Questions of Fit: A Nanobody Against a PerC Family Transcriptional Regulator

The target is a PerC family transcriptional regulator from Kluyvera, and the binder is a nanobody.

Target sequence: MSAEINALIVLAQLNETKGFYRRALRLWREISTHFDADKAQCRLASEKIDNCSLHLRIKSPHDAPAGNDKKQHVERDKLKIQQLLKQGYSIKEVQHMTGRSSAFIYKYNPRSKPIH

Starting binder sequence: EVQLQASGGGLVQAGGSLRLSCAASGSFSRIHWMAWYRQSPGKERELVAKSVDGNTALADSVKGRFTISNDAAKNTVDLQMNSLKPEDTAVYYCNAFVKDSNGRLGEDDDVWGQGTQVTVSS

Folding the sequences together gives this model.
């Protein structure tokens, strides 16, 4: 166990908070394979790798229709919001990631309906 | 539910080679982490090598001598051990973090195989 791992985790979390998902992803991958990382830190890194990768895939132009029409994206944004909230992101983080209002996000909070 | 089957141990002379293999079976969507640990008599179990998302790390004591590789299609991880030394004598354990059939970690995700003995004689 070393202070270097804890510093890397803080930096990765900061880059996620700022929306720098490519940088955060690189840091989480470094953490996950760091020999000194314990199992809890590796488990955290694994979850964050998945979350950062999701954010990068959603920003790709070929993964979403062109345009700004909220109606075109409602079902896709609903799923994205549910996944992000299930993964532990705050409402503010989800607003930043999706561009949706807090009211929209609360409407699709997975805690309001049980799902498989 | 998830089981790990380890193989490939045995007795070898110093300077020799062995290949350990670990295969995962059971109900899961994919393996996220696979690792080899070892435990010598009177010592704590220690991490030897790990593979996460295709990225690998090795303990300093085995760098240059051991190689870890994984085959995601077969859900296996192998530890190639070259230039073996008597101090490598230990029970080797394979370990995995697995995502369940719903793609989740954190619920019975930490799976251990049975140990396999490696003995390196002088």
């Amino acid at each position: 166990m070393s202070a270097e791992i804890n510093a890397l985790i803080v930096l990765a979390q900061l880059n996620e908070t700022k929306g720098f998902y490519r940088r955060a992803l690189r840091l989480w991958r470094e953490i996950s394979t760091h020999f000194d990382a314990d199992k809890a830190q590796c488990r955290l890194a694994s979850e964050k790798i998945d979350n950062c990768s999701l954010h990068l895939r959603i920003k790709s132009p070929h993964d979403a229709p062109a345009g700004n029409d909220k109606k075109q994206h409602v079902e896709r944004d609903k799923l994205k919001i549910q996944q992000l909230l299930k993964q532990g992101y705050s409402i503010k983080e989800v607003q930043h990631m999706t561009g949706r209002s807090s009211a929209f996000i609360y409407k699709y909070n997975p805690r309001s309906k049980p799902i498989h | 539910e998830v089981q790990l089957q380890a193989s490939g141990g045995g007795l070898v002379q110093a300077g020799g080679s062995l290949r350990l293999s670990c295969a995962a079976s059971g109900s899961f969507s994919r393996i996220h982490w696979m690792a080899w640990y070892r435990q010598s008599p009177g010592k704590e179990r220690e991490l030897v090598a790990k593979s996460v998302d295709g990225n690998t790390a090795l303990a300093d004591s085995v760098k240059g001598r051991f190689t870890i590789s994984n085959d995601a299609a077969k859900n296996t991880v192998d530890l190639q051990m070259n230039s073996l030394k008597p101090e490598d004598t230990a029970v080797y354990y394979c370990n995995a973090f697995v995502k369940d059939s719903n793609g989740r970690l954190g619920e019975d995700d930490d799976v251990w195989g049975q140990g396999t003995q490696v003995t390196v004689s002088s």

Every structure and every outcome below is computed, including each verdict on binding, and none has been measured.

What might D53M/L58G/F97G do to the starting design? In the binder's second CDR loop, Asp53 has no steady target contact and Leu58 only grazes target Phe35. In the third loop, Phe97 packs against target Lys39 and Arg43. The candidate is predicted to bind more weakly, so the starting design remains the parent. The model gives no reliable placement for the new residues. One likely cost is at position 97, where glycine has no side chain to replace the packing of phenylalanine.

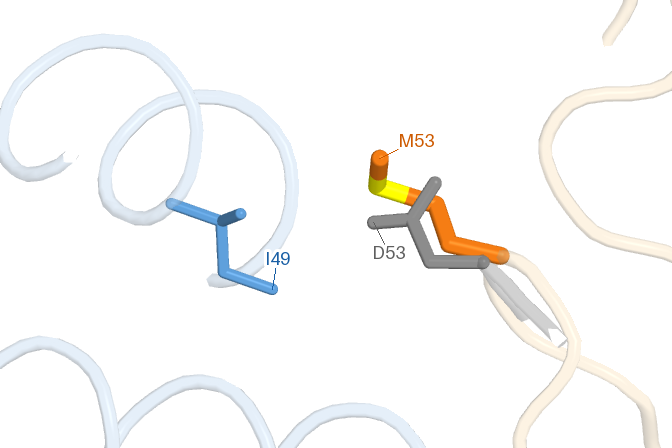
Close-up of D53M, laid onto the earlier design's pose, with the old side chain gray, the new one orange and target residue Ile49 blue. Throughout, dashed lines are the polar contacts of just the one model drawn; some don't hold up in repeat predictions, and the text doesn't count them.

Does the second CDR loop tolerate K50N/V52T/A59I? In the parent, the binder's Lys50 hydrogen-bonds to the backbone of target Ser32 and His34 and packs on Thr33. Val52 rests on target Ser32, and Ala59 on target Phe35. This candidate comes out behind in the prediction, and the parent stands. No trustworthy pose shows what replaces those contacts. Asparagine is shorter than lysine and uncharged, so it probably cannot do all that Lys50 does, though the other two edits may share the blame.

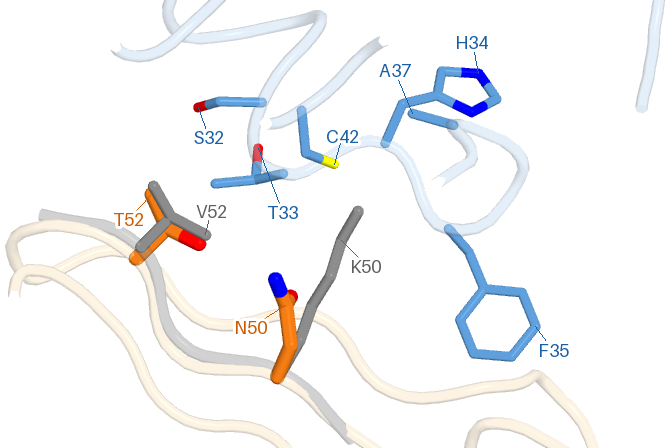
Close-up of K50N and V52T, laid onto the earlier design's pose, with target residues Ser32, Thr33, His34, Phe35, Ala37 and Cys42.

How does the parent respond to A57G/L58R/N95L? All three binder residues make only light contact: Ala57 with target Thr33 and Phe35, Leu58 with Phe35, and Asn95, in the third loop, with Lys39. Predicted binding is weaker, and the parent is kept. The new side chains cannot be placed with confidence, so the contacts do not say which edit does the harm.

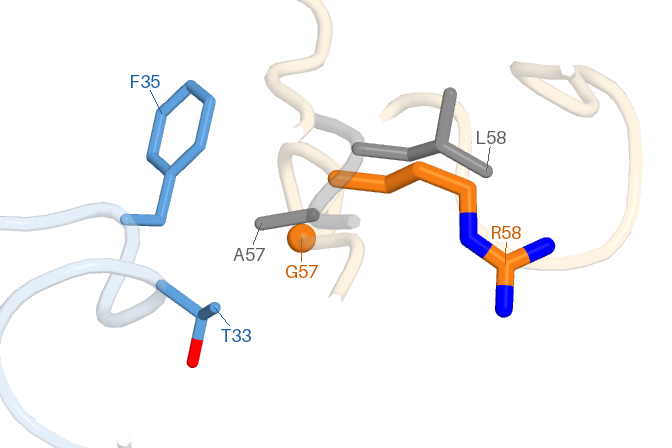
Close-up of A57G and L58R, with target residues Thr33 and Phe35.

What if the third loop alone changes, through F97L/S101R/D108Y? Phe97 packs on target Lys39 and Arg43, while the binder's Ser101 and Asp108 have no steady partner. The candidate ranks better and becomes the parent, carrying all three edits. The pose shifts. Leu97 keeps Lys39 but not Arg43, Arg101 lightly meets target Ser90, and Tyr108 packs on Arg43. The binder's His32, in the first loop, gains contacts with Cys42 and Arg43, while Val52 leaves Ser32. A plausible contributor is Tyr108, whose aromatic ring can lie against the long side chain of arginine.

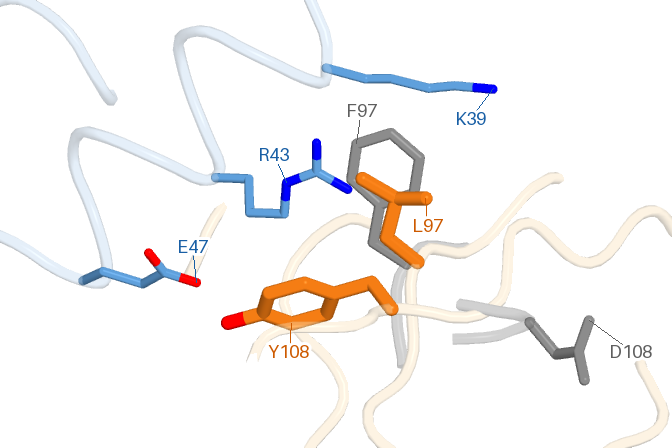
Close-up of F97L and D108Y, with the old binder laid onto the new pose and target residues Lys39, Arg43 and Glu47.

Can W33I/N95I/R101L improve on that? In the parent, the binder's Trp33 packs on target Asp38, Lys39 and Cys42, Asn95 hydrogen-bonds to Lys39, and Arg101 skims Ser90. The candidate is computed to be strongly unfavorable, far behind the parent, which stays. The model finds no dependable arrangement for the three new residues. Isoleucine's side chain cannot form a hydrogen bond, so losing Asn95's link to Lys39 is one probable cost among the three edits.

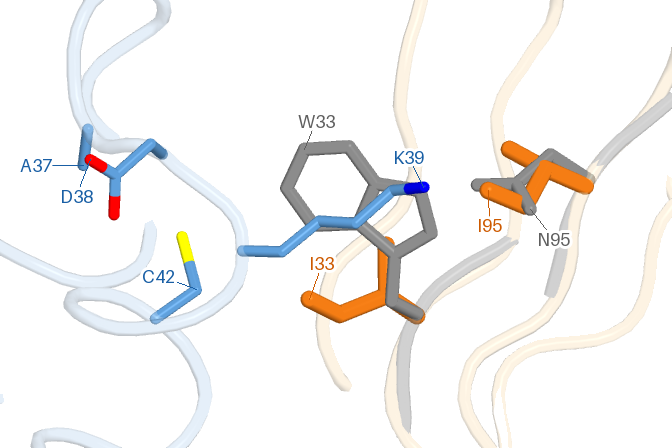
Close-up of W33I and N95I, laid onto the earlier design's pose, with target residues Ala37, Asp38, Lys39 and Cys42.

What follows from R101N/G103D/D110T? The binder's Arg101 and Gly103 touch the target lightly, the first at Ser90 and the second at Ser90 and Lys92. Asp110 does more, packing on target Lys39 and forming a salt bridge with it. Predicted binding is much weaker, and the parent is unchanged. The new contacts are not resolved. Threonine is neutral and cannot keep a salt bridge with Lys39, which may explain part of the drop.

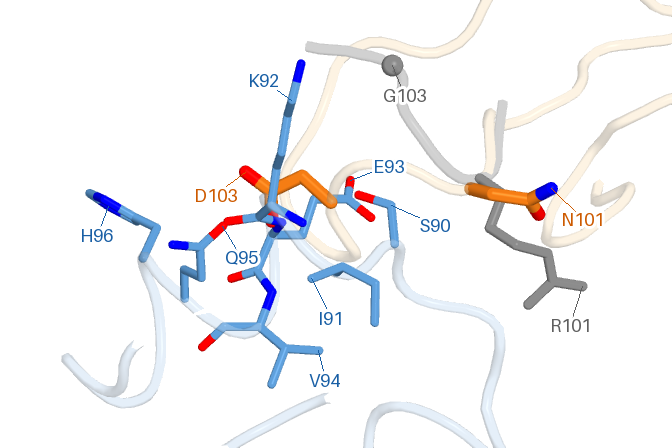
Close-up of G103D and R101N, laid onto the earlier design's pose, with target residues Ser90, Ile91, Lys92, Glu93, Val94, Gln95 and His96.

Would a longer side chain at position 52 help, in V52M/L58E/G103N? The parent's Val52 packs on target Cys42, Leu58 brushes Phe35, and Gly103 lightly meets Ser90 and Lys92. The candidate ranks worse, leaving the parent in place. Met52 actually reaches more of the target, packing on Ser32, Cys42 and Ser46. Glu58 still only brushes Phe35, and Asn103 has no steady contact. Elsewhere, the binder's His32 loses Cys42, Lys99 loses Glu93 and Leu105 loses His96. Those losses may outweigh what methionine gains.

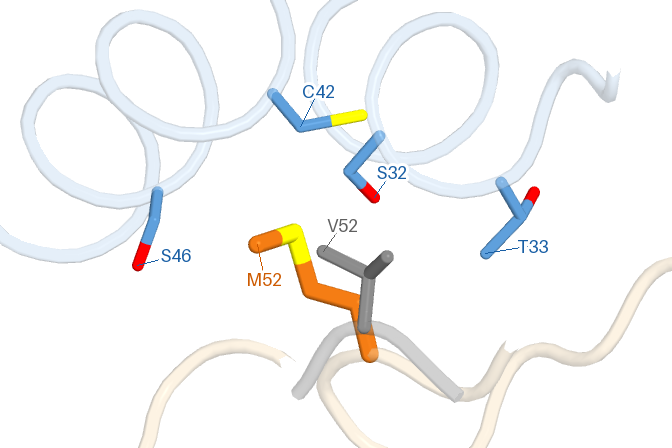
Close-up of V52M, with the old binder laid onto the new pose and target residues Ser32, Thr33, Cys42 and Ser46.

What does H32Y/W33Q/Y108K do? The parent's His32 packs on target Cys42 and Arg43 and hydrogen-bonds to Ser46 and to Arg43's backbone. Trp33 covers Asp38, Lys39 and Cys42, and Tyr108 packs on Arg43. The candidate comes out behind in the prediction, so the parent holds. In a shifted pose, Tyr32 hydrogen-bonds to Ser32 and packs on Ser46, Gln33 touches Ser32 and Cys42 weakly, and Lys108 barely meets Lys39. The binder's Lys50 also trades its contacts at Phe35 and Ala37 for others at Ser32 and Thr33. A positive lysine at 108 probably suits this positively charged part of the target poorly.

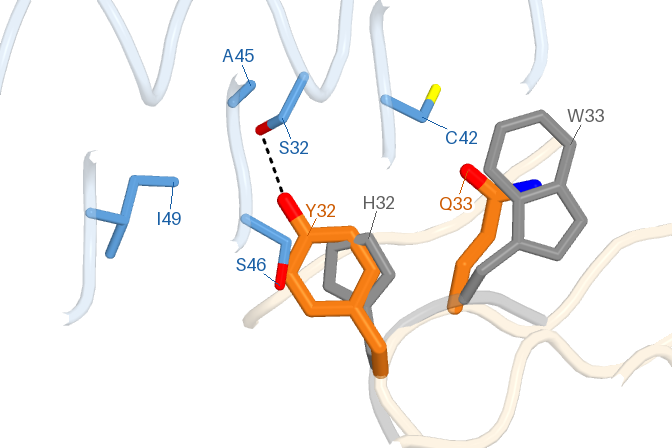
Close-up of H32Y and W33Q, with the old binder laid onto the new pose and target residues Ser32, Cys42, Ala45, Ser46 and Ile49.

Does L58K/L97F/G106A, which restores phenylalanine at 97, change the picture? In the parent, Leu58 grazes target Phe35, Leu97 packs on Lys39, and Gly106 lightly touches Glu47 and Glu93. The candidate is predicted to bind more weakly, and the parent remains. Lys58 and Phe97 keep their predecessors' partners, while Ala106 weakly touches Arg43, Glu47 and Gly88. The pose moves, however, and the binder's Lys99 loses its packing and salt bridge with target Glu93, as Leu105 loses its packing there. The lost pairing of opposite charges is a likely cost.

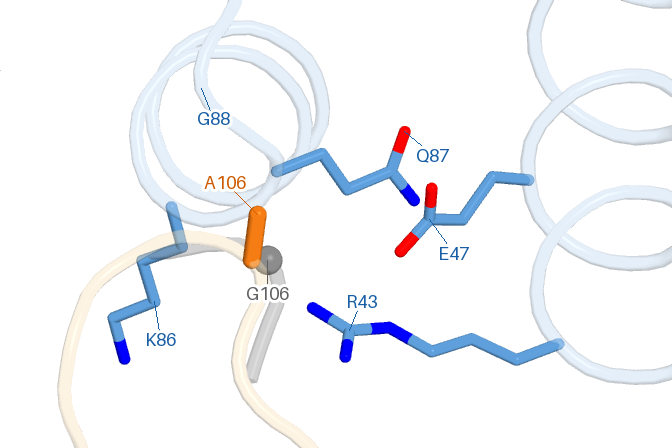
Close-up of G106A, with the old binder laid onto the new pose and target residues Arg43, Glu47, Lys86, Gln87 and Gly88.

How does N55D/L58Y/L97V fare? The parent's Asn55, in the second loop, packs on target Thr33; Leu58 and Leu97 are still at Phe35 and Lys39. The candidate comes out ahead in the prediction, and its three edits join the parent. All three new residues keep the old partners. The pose shifts, and the binder's His32 loses its hydrogen bonds to Ser46 and Arg43's backbone, while Lys99 loses its packing on Glu93. The listed contacts show losses but no gains, so they do not explain the improvement.

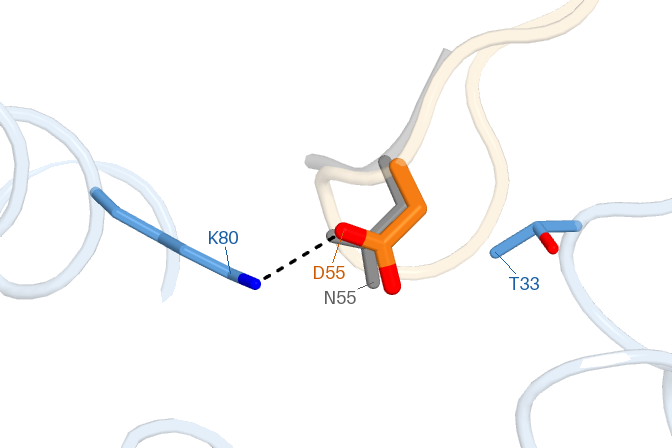
Close-up of N55D, with the old binder laid onto the new pose and target residues Thr33 and Lys80.

What about H32N/D55P/R104G, one edit in each CDR loop? The parent's His32 packs on target Cys42 and Arg43, Asp55 packs on Thr33, and Arg104 has no steady contact. Predicted binding is stronger, and all three edits are carried forward. Asn32 packs on Arg43 and hydrogen-bonds to Ser46, Pro55 stays on Thr33, and Gly104 barely touches Glu93. In the shifted pose, the binder's Ser29 packs on Gly88 and hydrogen-bonds to its backbone, and Arg30 forms a salt bridge with Asp50. That charge pairing may contribute to the gain.

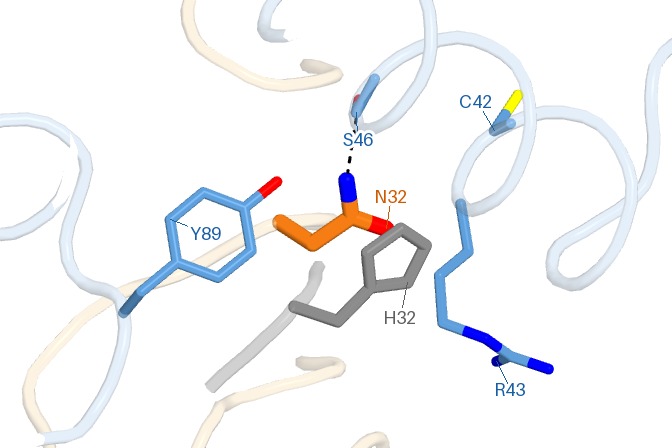
Close-up of H32N, with target residues Cys42, Arg43, Ser46 and Tyr89.

Is there more to gain from S29R/P55A/A57T? The parent's Ser29 packs on target Gly88 and hydrogen-bonds to its backbone, Pro55 packs on Thr33, and Ala57 packs on Phe35. The candidate ranks worse, and the parent stays. Arg29 packs on Gly88 and Ser90 but lacks the hydrogen bond, Ala55 barely reaches Thr33, and Thr57 packs on both Thr33 and Phe35. The binder's Arg30 gains Tyr89, while Leu105 loses His96. Alanine is smaller than proline, which may account for the thinner contact at Thr33.

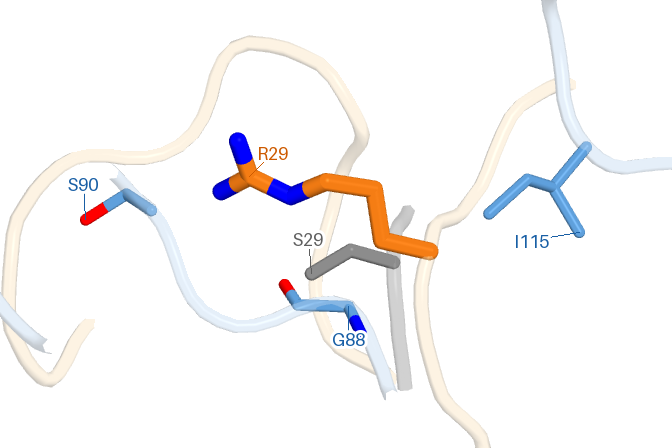
Close-up of S29R, with target residues Gly88, Ser90 and Ile115.

What becomes of the parent under S29D/N95H/R101L? The binder's Ser29 has its packing and hydrogen bond at target Gly88, Asn95 hydrogen-bonds to Lys39, and Arg101 lightly meets Ser90. The candidate is computed to be far less favorable, so nothing is carried forward. The model cannot settle the new residues into a credible pose, and the contacts leave the cause open.

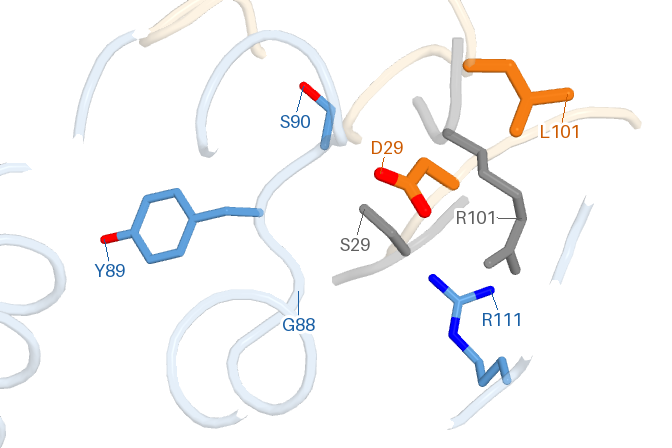
Close-up of S29D and R101L, laid onto the earlier design's pose, with target residues Gly88, Tyr89, Ser90 and Arg111.

Does G103S/E107Q/D110E matter? The parent's Gly103 and Glu107 make faint contact with target Ser90 and Glu93, while Asp110 packs on Lys39 and holds a salt bridge with it. The candidate ranks level with the parent, which is kept. Ser103 and Gln107 have no steady contact, but Glu110 keeps both of Asp110's interactions. The binder's Tyr37 gains a hydrogen bond to Lys39, Tyr108 gains one to Glu47, and Lys99 moves its packing from Glu93 to Gly88. Aspartate and glutamate carry the same charge, which probably helps the Lys39 pairing survive.

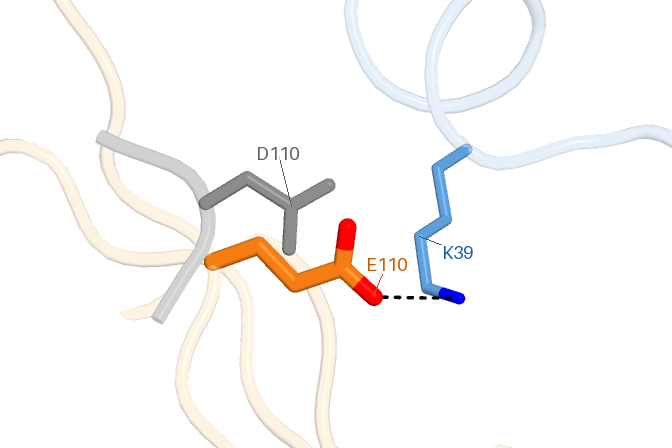
Close-up of D110E, with target residue Lys39.

What if bulk is removed, as in W33P/V52G/N102R? The parent's Trp33 packs on target Asp38, Lys39 and Cys42, Val52 packs on Cys42, and Asn102 touches nothing steadily. The candidate is predicted to bind more tightly and becomes the parent with all three edits. Pro33 retains only Cys42, Gly52 barely meets Thr33, and Arg102 still has no steady contact. As the pose shifts, the binder's Asn32 hydrogen-bonds to Ser32, its backbone bonds to Ser46, and Lys50 packs on Thr33. Ser29 loses Gly88, and Arg30 loses a hydrogen bond to Gln87's backbone. Smaller residues at 33 and 52 may leave room for the neighboring gains.

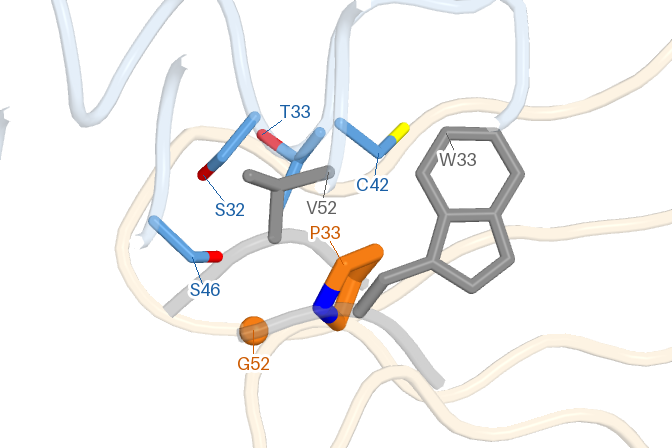
Close-up of W33P and V52G, with the old binder laid onto the new pose and target residues Ser32, Thr33, Cys42 and Ser46.

Can the parent absorb A57S/V97L/K99G? The binder's Ala57 packs on target Phe35, Val97 packs on Arg43, and Lys99 forms a salt bridge with Asp50. Predicted binding is much weaker, and the parent is retained. No reliable pose shows the new contacts. Glycine cannot carry Lys99's charge, so loss of the Asp50 salt bridge is a reasonable suspect, though not an isolated one.

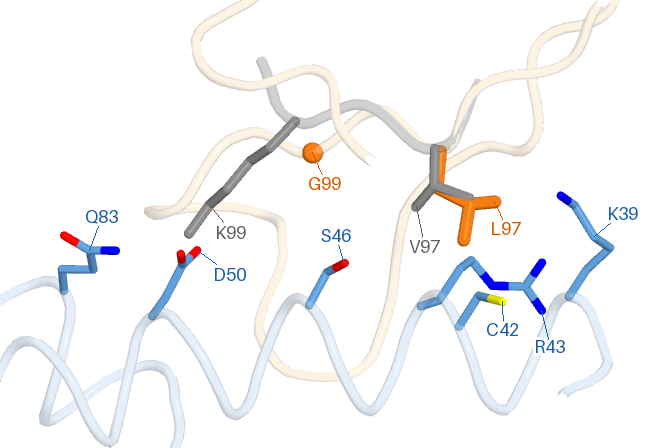
Close-up of V97L and K99G, laid onto the earlier design's pose, with target residues Lys39, Cys42, Arg43, Ser46, Asp50 and Gln83.

The best design overall is therefore the parent formed by W33P/V52G/N102R on top of the earlier accepted edits, and it ranks far better than the starting design.

Final binder sequence: EVQLQASGGGLVQAGGSLRLSCAASGSFSRINPMAWYRQSPGKERELVAKSGDGPTAYADSVKGRFTISNDAAKNTVDLQMNSLKPEDTAVYYCNAVVKDRRGGLGEYDDVWGQGTQVTVSS

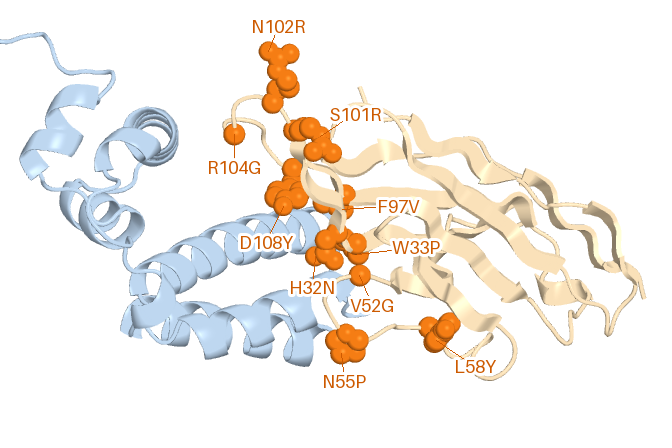
The whole final complex, with the target pale blue, the binder pale orange and the side chains that differ from the start shown as orange spheres.

What does this target want from a binder? The predictions favor matching its charges. In the final model, the binder's positive Arg30 and Lys99 pair with target Asp50, while negative Asp110 pairs with Arg43 and packs on Lys39. Glutamate at 110 looks acceptable; neutral threonine there, and glycine at 99, appear only in candidates that fall far behind.

Around target Ser32, Thr33 and Ser46, small or polar contacts do well: Asn32 with its hydrogen bonds, Pro55, and Lys50, which also reaches the backbone of His34 and Ala37. Near Phe35, Ala57 and Ala59 are worth keeping, since every replacement tried sits in a losing candidate. Asn95 deserves the same caution for its hydrogen bond to Lys39. At 108, tyrosine is favored over lysine, and it packs on Arg43, Ser46, Glu47 and Asp50 in the final model.

More contact is not always better. Proline at 33 and glycine at 52 belong to the best design although they touch less than the residues they replace. Position 97 accepts leucine or valine in improved designs, but its best side chain remains unsettled. Because the edits came in groups, these are leads to test one at a time, not proven rules.